# A nanobody interface on a Bacillus DUF5348 protein

The only tryptophan in the target sequence sat in a strand beside a glutamate, at a site that mixed acidic and hydrophobic side chains. The target was a DUF5348 domain-containing protein from Bacillus, and the binder was a nanobody (VHH).

Target sequence: MKKEMKVEVTEDFSIYDHTGKVLLQEFREGEQYDVKLNDDTWEFICGETVAAEYDQFGKLTVHDCFKVIQ

Starting nanobody: QVQLVESGGGSVQAGGSLRLSCAASGTTLSRYVVGWFRQAPGKEREGVAALRSSRGTTYYADSVKGRFTVSLDNAKNTVYLQMNSLKPEDTALYYCAARRPLANYYFVPQNYDYWGQGTQVTVSA

A model of the two together, with the target as the first chain:
Amino acid sequence: MKKEMKVEVTEDFSIYDHTGKVLLQEFREGEQYDVKLNDDTWEFICGETVAAEYDQFGKLTVHDCFKVIQ
Amino acid sequence: QVQLVESGGGSVQAGGSLRLSCAASGTTLSRYVVGWFRQAPGKEREGVAALRSSRGTTYYADSVKGRFTVSLDNAKNTVYLQMNSLKPEDTALYYCAARRPLANYYFVPQNYDYWGQGTQVTVSA
């Protein structure tokens, strides 16, 4: 089971706060992040979003705006 | 690439039930957070329910808790919104939306990438 990876953003997207008016985080295509598995949630958290996660069957799913590069 | 198509809207008397469907193509909804939103005339779009499909975790607005249930059928790649005990104030255009998993902020429309066309729900007194 992978516990760490490097991911790259594959398209631009943004995360807004509960009001929809405050930009909390902006991801730009080509940005790279080192992410670690959260043992409680089985997610690779990347700031305000999740880059990848293990599903209820133990399969690793990488989300569409990210790709694994290491 | 990702397309969402809602169905199941219609007219019903207060106290009645409807089940909305959101069928997806171009991806599998099990990789997404799926949100249901609604918009009544002259009002802002508001979050109603959300499903974190990978975990089966659900979230509801206080105004619909105990009356609405969101669920996923993986085999059909379809998310449902079961609406029971409907009230006139539930009248709105209902949308499904999908987003890569979020850590928070499930009821913020600006955080969703893909949207359906909407399906009308009308509840008569």

Every structure and outcome here reflected a computational view of the interface, and none was measured in a lab. Numbering ran sequentially along each chain, without an antibody scheme, and residues belong to the nanobody unless marked as the target's. A script chose the replacements, making each variant from the best design so far, called the parent.

## The CDR loops facing the site

The starting nanobody could not be placed reliably on the target, so its contacts were unknown. The first variant, Q110M + N111V, exchanged two CDR3 amides for hydrophobic side chains. It scored below the parent and was dropped, with its placement still uncertain.

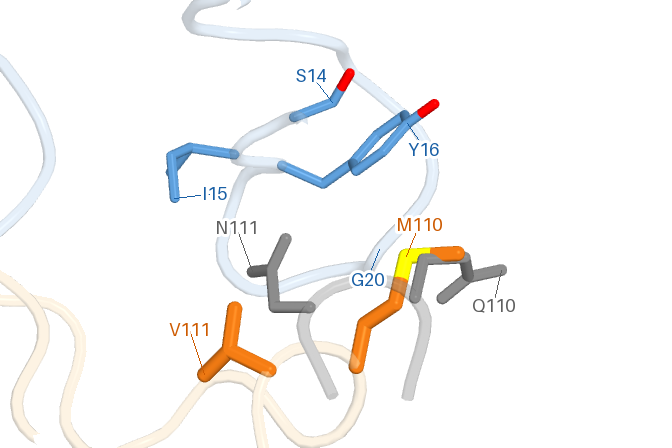
Q110M + N111V near target S14, I15, Y16 and G20, with old side chains gray, new ones orange and target residues blue. These views use one predicted model apiece and draw its polar contacts as dashes; the text goes by what most predictions agree on, which may be fewer bonds.

R52H + R99M + R100H removed one arginine from CDR2 and two from CDR3. This variant came out behind in the prediction and gave no dependable pose. Losing positive charge against an acidic target may have contributed.

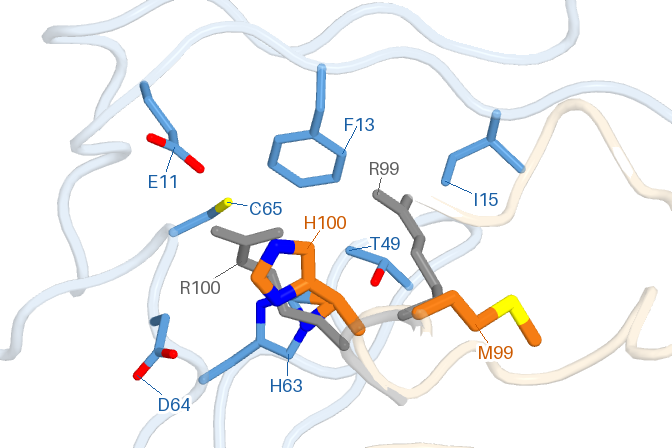
R99M + R100H with target E11, F13, I15, T49, H63 and D64.

Within CDR3, L102P + Y105V + N111D restricted the backbone, removed an aromatic ring and added an acid. The set was predicted to be damaging, and there were no trustworthy contacts to explain why.

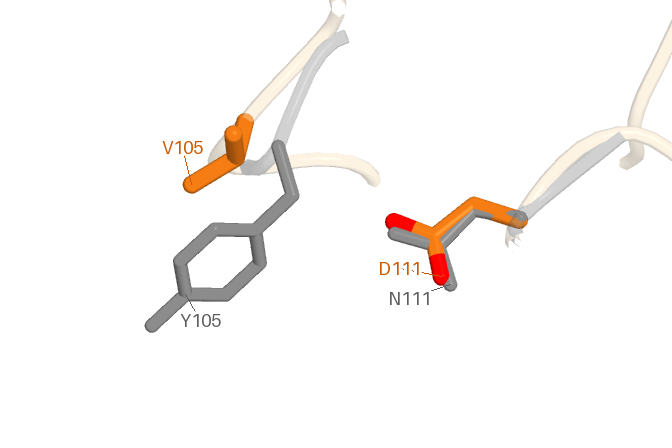
Y105V + N111D, with the old binder laid onto the new pose and no target residue near enough to draw.

Y32F + R55L + Y105E changed one residue in each CDR, taking away a hydroxyl in CDR1 and making the other loops more negative. The modelled interaction got weaker. The binding geometry remained unresolved, so no single replacement could be blamed.

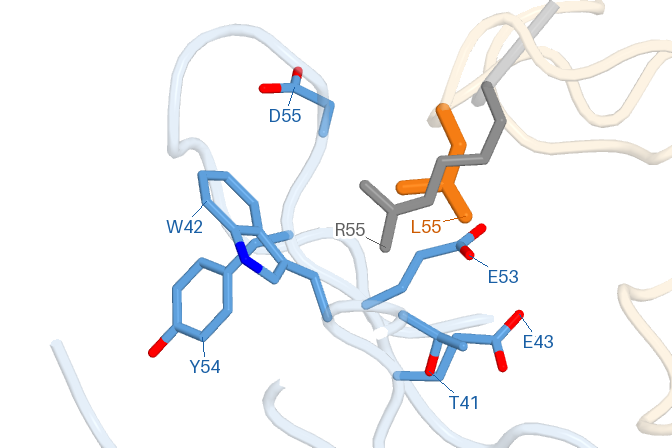
R55L with target T41, W42, E43, E53, Y54 and D55.

R31H + P101D replaced a CDR1 arginine with histidine and a CDR3 proline with aspartate. The pair scored below the parent, again without a settled position on the target.

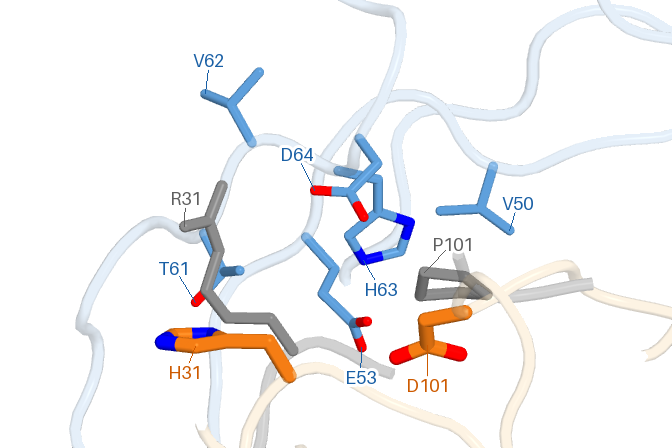
R31H + P101D with target V50, E53 and T61 to D64.

L102I + V108F + N111S altered side-chain shape and size in CDR3 while leaving the charge alone. It was predicted to destabilize the complex, but the structure was too uncertain to supply a reason.

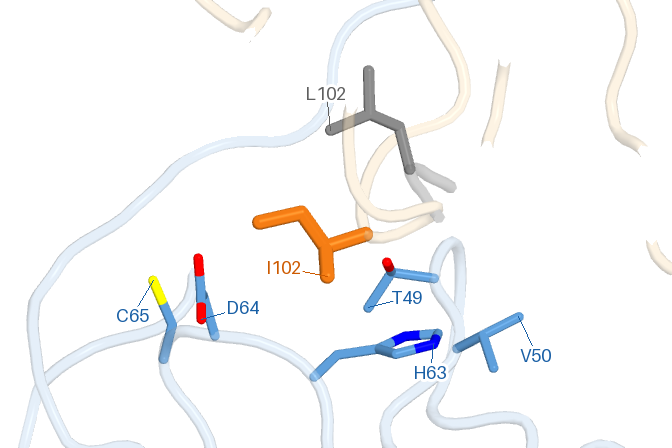
L102I with target T49, V50 and H63 to C65, the old binder laid onto the new pose.

R99K + R100K + Y105L kept two positive charges as lysines and swapped a tyrosine for leucine. This variant came out behind and had no reliable placement. The starting sequence remained the parent.

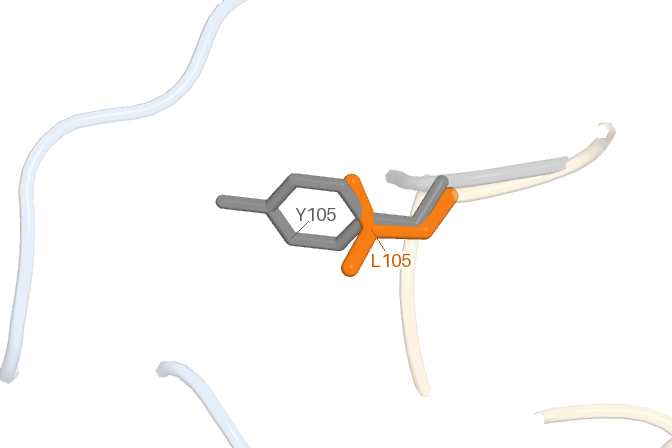
Y105L, with the old binder superposed on the new pose and no target residue within drawing range.

R31S + R100N put shorter, neutral polar side chains in place of arginines in CDR1 and CDR3. The variant came out ahead in the prediction and became the parent, now with a defined pose. N100 rested against target H63 and D64 and hydrogen-bonded to the backbone of that aspartate, while S31 grazed target T61 and H63. Less bulk may have let the nanobody settle against this target loop, although the two replacements were not tested separately.

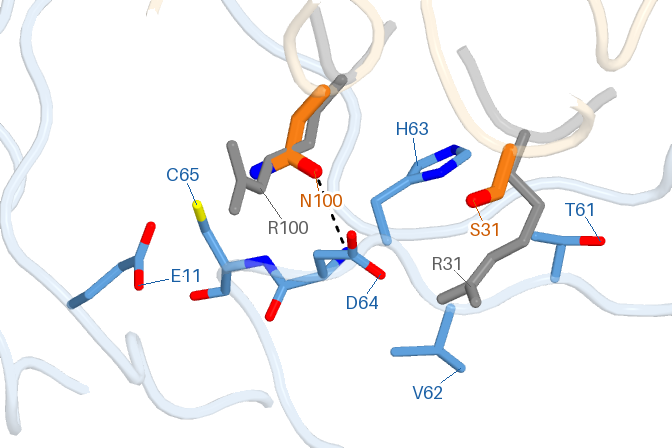
R31S + R100N with target E11 and T61 to C65.

## CDR2, the acidic strands and the CDR3 surface

R52Y + R55W + Q110T came next. In the parent, R52 formed salt bridges with target E43 and E53. R55 also paired with target E53 and hydrogen-bonded to the backbone of target T41, W42 and Y54, while Q110 lay against target Y16 and G20. The variant scored far below the parent, and the defined pose disappeared. Aromatic side chains cannot supply arginine's charge, so the loss of pairing with the glutamates was a likely cause.

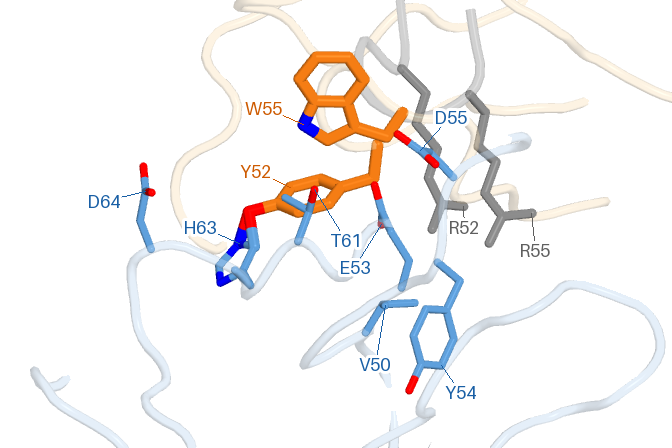
R52Y + R55W with target V50, E53, Y54, D55, T61, H63 and D64.

A103D + V108Q + N111M changed the CDR3 surface. A103 had shared a backbone hydrogen bond with target E48, V108 had leaned on target H18, and N111 had packed against target Y16 while hydrogen-bonding to its backbone. The combination was predicted to be severely damaging and left no credible pose. An aspartate beside target E48 could have been repelled, and methionine could not have reproduced the amide's hydrogen bond.

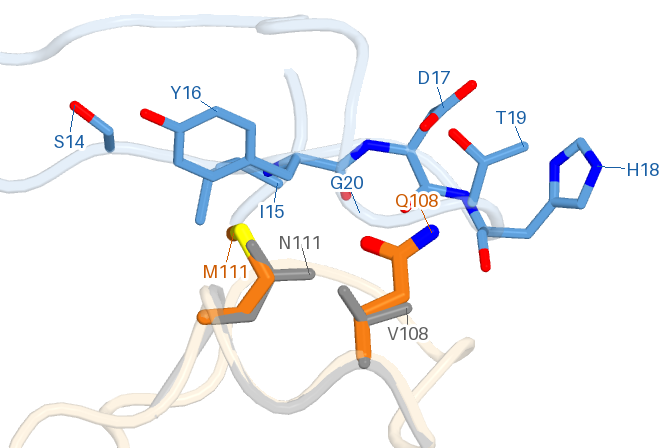
V108Q + N111M with target S14 to G20, the variant laid onto the parent's pose.

R52Y + L102F replaced the arginine paired with target E43 and E53, along with a leucine that only brushed target I15, E48 and T49. The modelled interaction got weaker, and the placement became uncertain. Lost salt bridges were again a plausible explanation, though the larger ring at position 102 may have played a part.

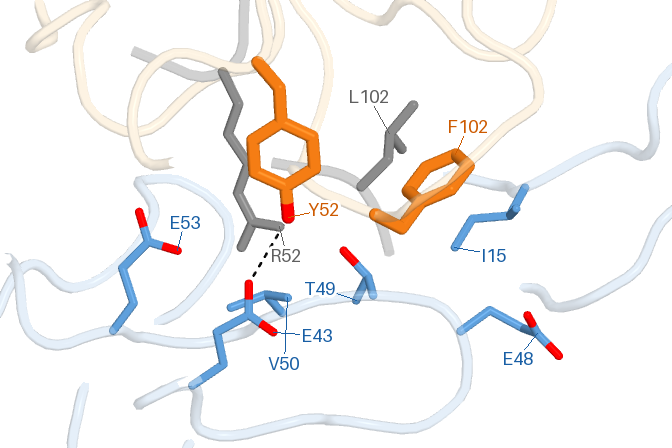
R52Y + L102F with target I15, E43, E48, T49, V50 and E53.

R52H + R55S + L102K exchanged both salt-bridging CDR2 arginines and put a lysine at the lightly engaged position near target E48. This variant fell far behind the parent and could not be positioned with confidence. A positive charge added in CDR3 apparently did not compensate for those removed from CDR2.

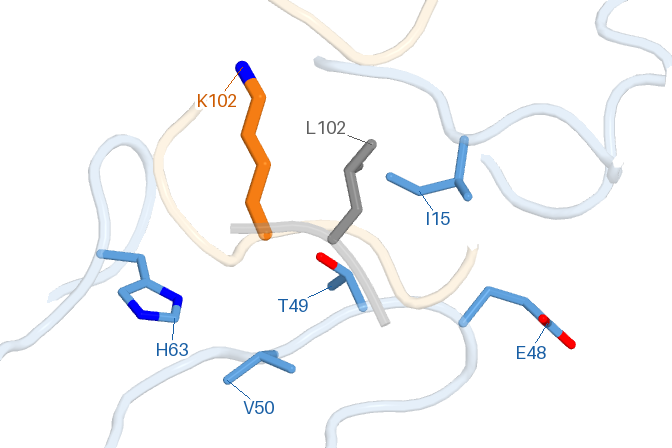
L102K with target I15, E48, T49, V50 and H63.

## CDR3 between the target's H18 and D64 loops

Q110E + R99Q + N100R was built on the parent carrying R31S + R100N. R99 had made only glancing contact with target F13, S14, I15 and T49. N100 had engaged target H63 and D64, and Q110 had rested on target Y16 and G20. The set was predicted to be advantageous and was carried forward.

R100 now formed salt bridges with target E11 and D64 and packed against target C65. Q99 had no consistent partner, and E110 kept the glutamine's contacts. Nearby, P101 shifted from target H63 to F13, while L102 took over its backbone hydrogen bond to target T49 and met target V50. The new charge pairs may have helped, and the result suggested that arginine could suit position 100, depending on the surrounding sequence.

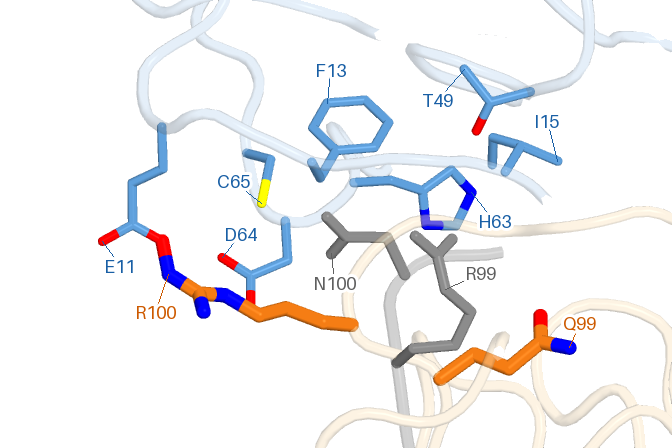
R99Q + N100R with target E11, F13, I15, T49 and H63 to C65.

S31R + S53A + Y105L involved all three CDRs. The backbone of S31 had hydrogen-bonded to target H63, S53 had skimmed target Q56, and Y105 had nestled against target D17, H18 and L24. The variant was predicted to destabilize the complex greatly and was discarded.

R31 gained a salt bridge with target D64, and A53 kept the faint contact, but L105 reached only target H18. L102 lost its packing against target V50 and H63, while P101 regained contacts with target T49 and H63. The lost packing, possibly together with extra bulk at position 31, seemed to outweigh the added salt bridge.

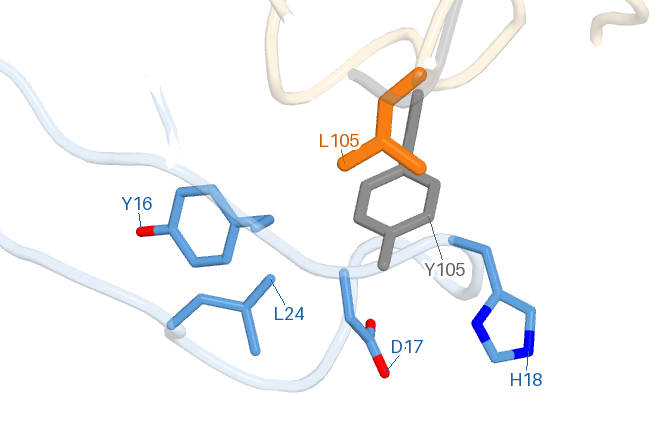
Y105L with target Y16, D17, H18 and L24.

Q99R + R100N + A103L restored two earlier residues and enlarged an alanine. In the parent, Q99 lacked a steady contact, R100 paired with target E11 and D64, and A103 touched target I15. The modelled interaction got stronger, making this variant the parent.

L103 packed against target I45, E48 and V50 and shared a backbone hydrogen bond with that glutamate. N100 recovered its hydrogen bond to the backbone of target D64, and R99 lightly touched target F13, S14 and I15. P101 returned from target F13 to T49 and H63, L102 exchanged its bond to target T49 for packing against target I15, and S54 lost a backbone bond with target Q56. Better filling of the hydrophobic patch by L103 was a plausible source of the gain, but no variant isolated it.

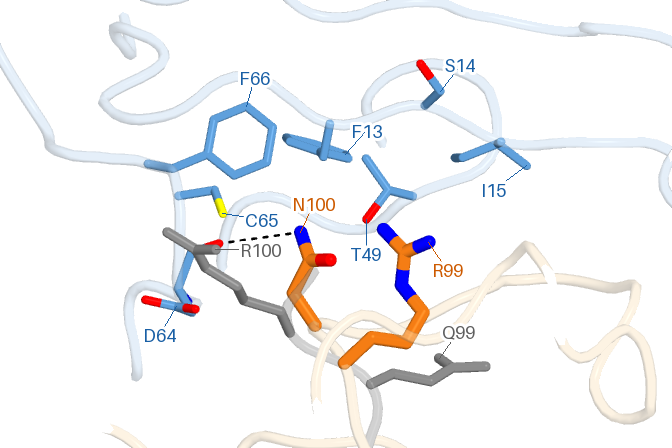
Q99R + R100N with target F13, S14, I15, T49 and D64 to F66.

R52I + L103H + Y105D acted on the salt bridges to target E43 and E53, the packing against target I45, E48 and V50, and the ring lying on target D17, H18 and L24. It scored far below the parent and had no dependable pose. Each replacement removed a chemical match, and the aspartate might also have been repelled by target D17.

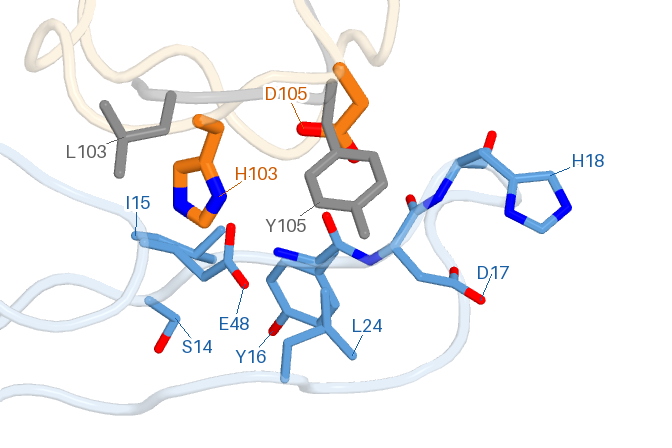
L103H + Y105D with target S14 to H18, L24 and E48, the variant laid onto the parent's pose.

## The whole interface

The best design carried R31S + R100N + A103L + Q110E. It came out far ahead of the start in the prediction, with moderate confidence in its interface.

Final nanobody: QVQLVESGGGSVQAGGSLRLSCAASGTTLSSYVVGWFRQAPGKEREGVAALRSSRGTTYYADSVKGRFTVSLDNAKNTVYLQMNSLKPEDTALYYCAARNPLLNYYFVPENYDYWGQGTQVTVSA

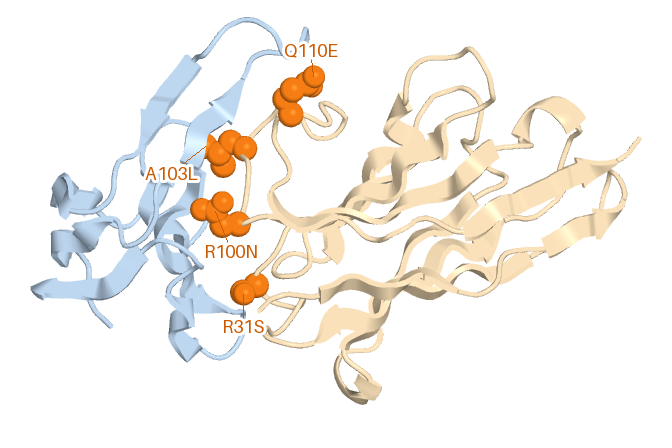
The whole final complex, with the target pale blue, the nanobody pale orange and side chains that differ from the start as orange spheres.

The predictions favored arginines at nanobody positions 52 and 55, facing target E43, E53 and the backbone around target W42. In CDR3, they favored a design with leucine at 103 over target I45 and V50, tyrosine at 105 and valine at 108 around target H18, and asparagine at 111 bonded to the backbone of target Y16. P101 and L102 added packing against target V50, H63 and I15.

At the target's H63 and D64 loop, every improved design had a small serine at nanobody position 31, with either asparagine or arginine at 100. Positions 99 and 110 each accepted more than one polar side chain. The predictions disfavored sets that removed the CDR2 arginines, took the ring from position 105, replaced N111, or put acids at 103 or 105 beside the target's own. Because every variant combined replacements, these preferences remained inferences about the individual positions.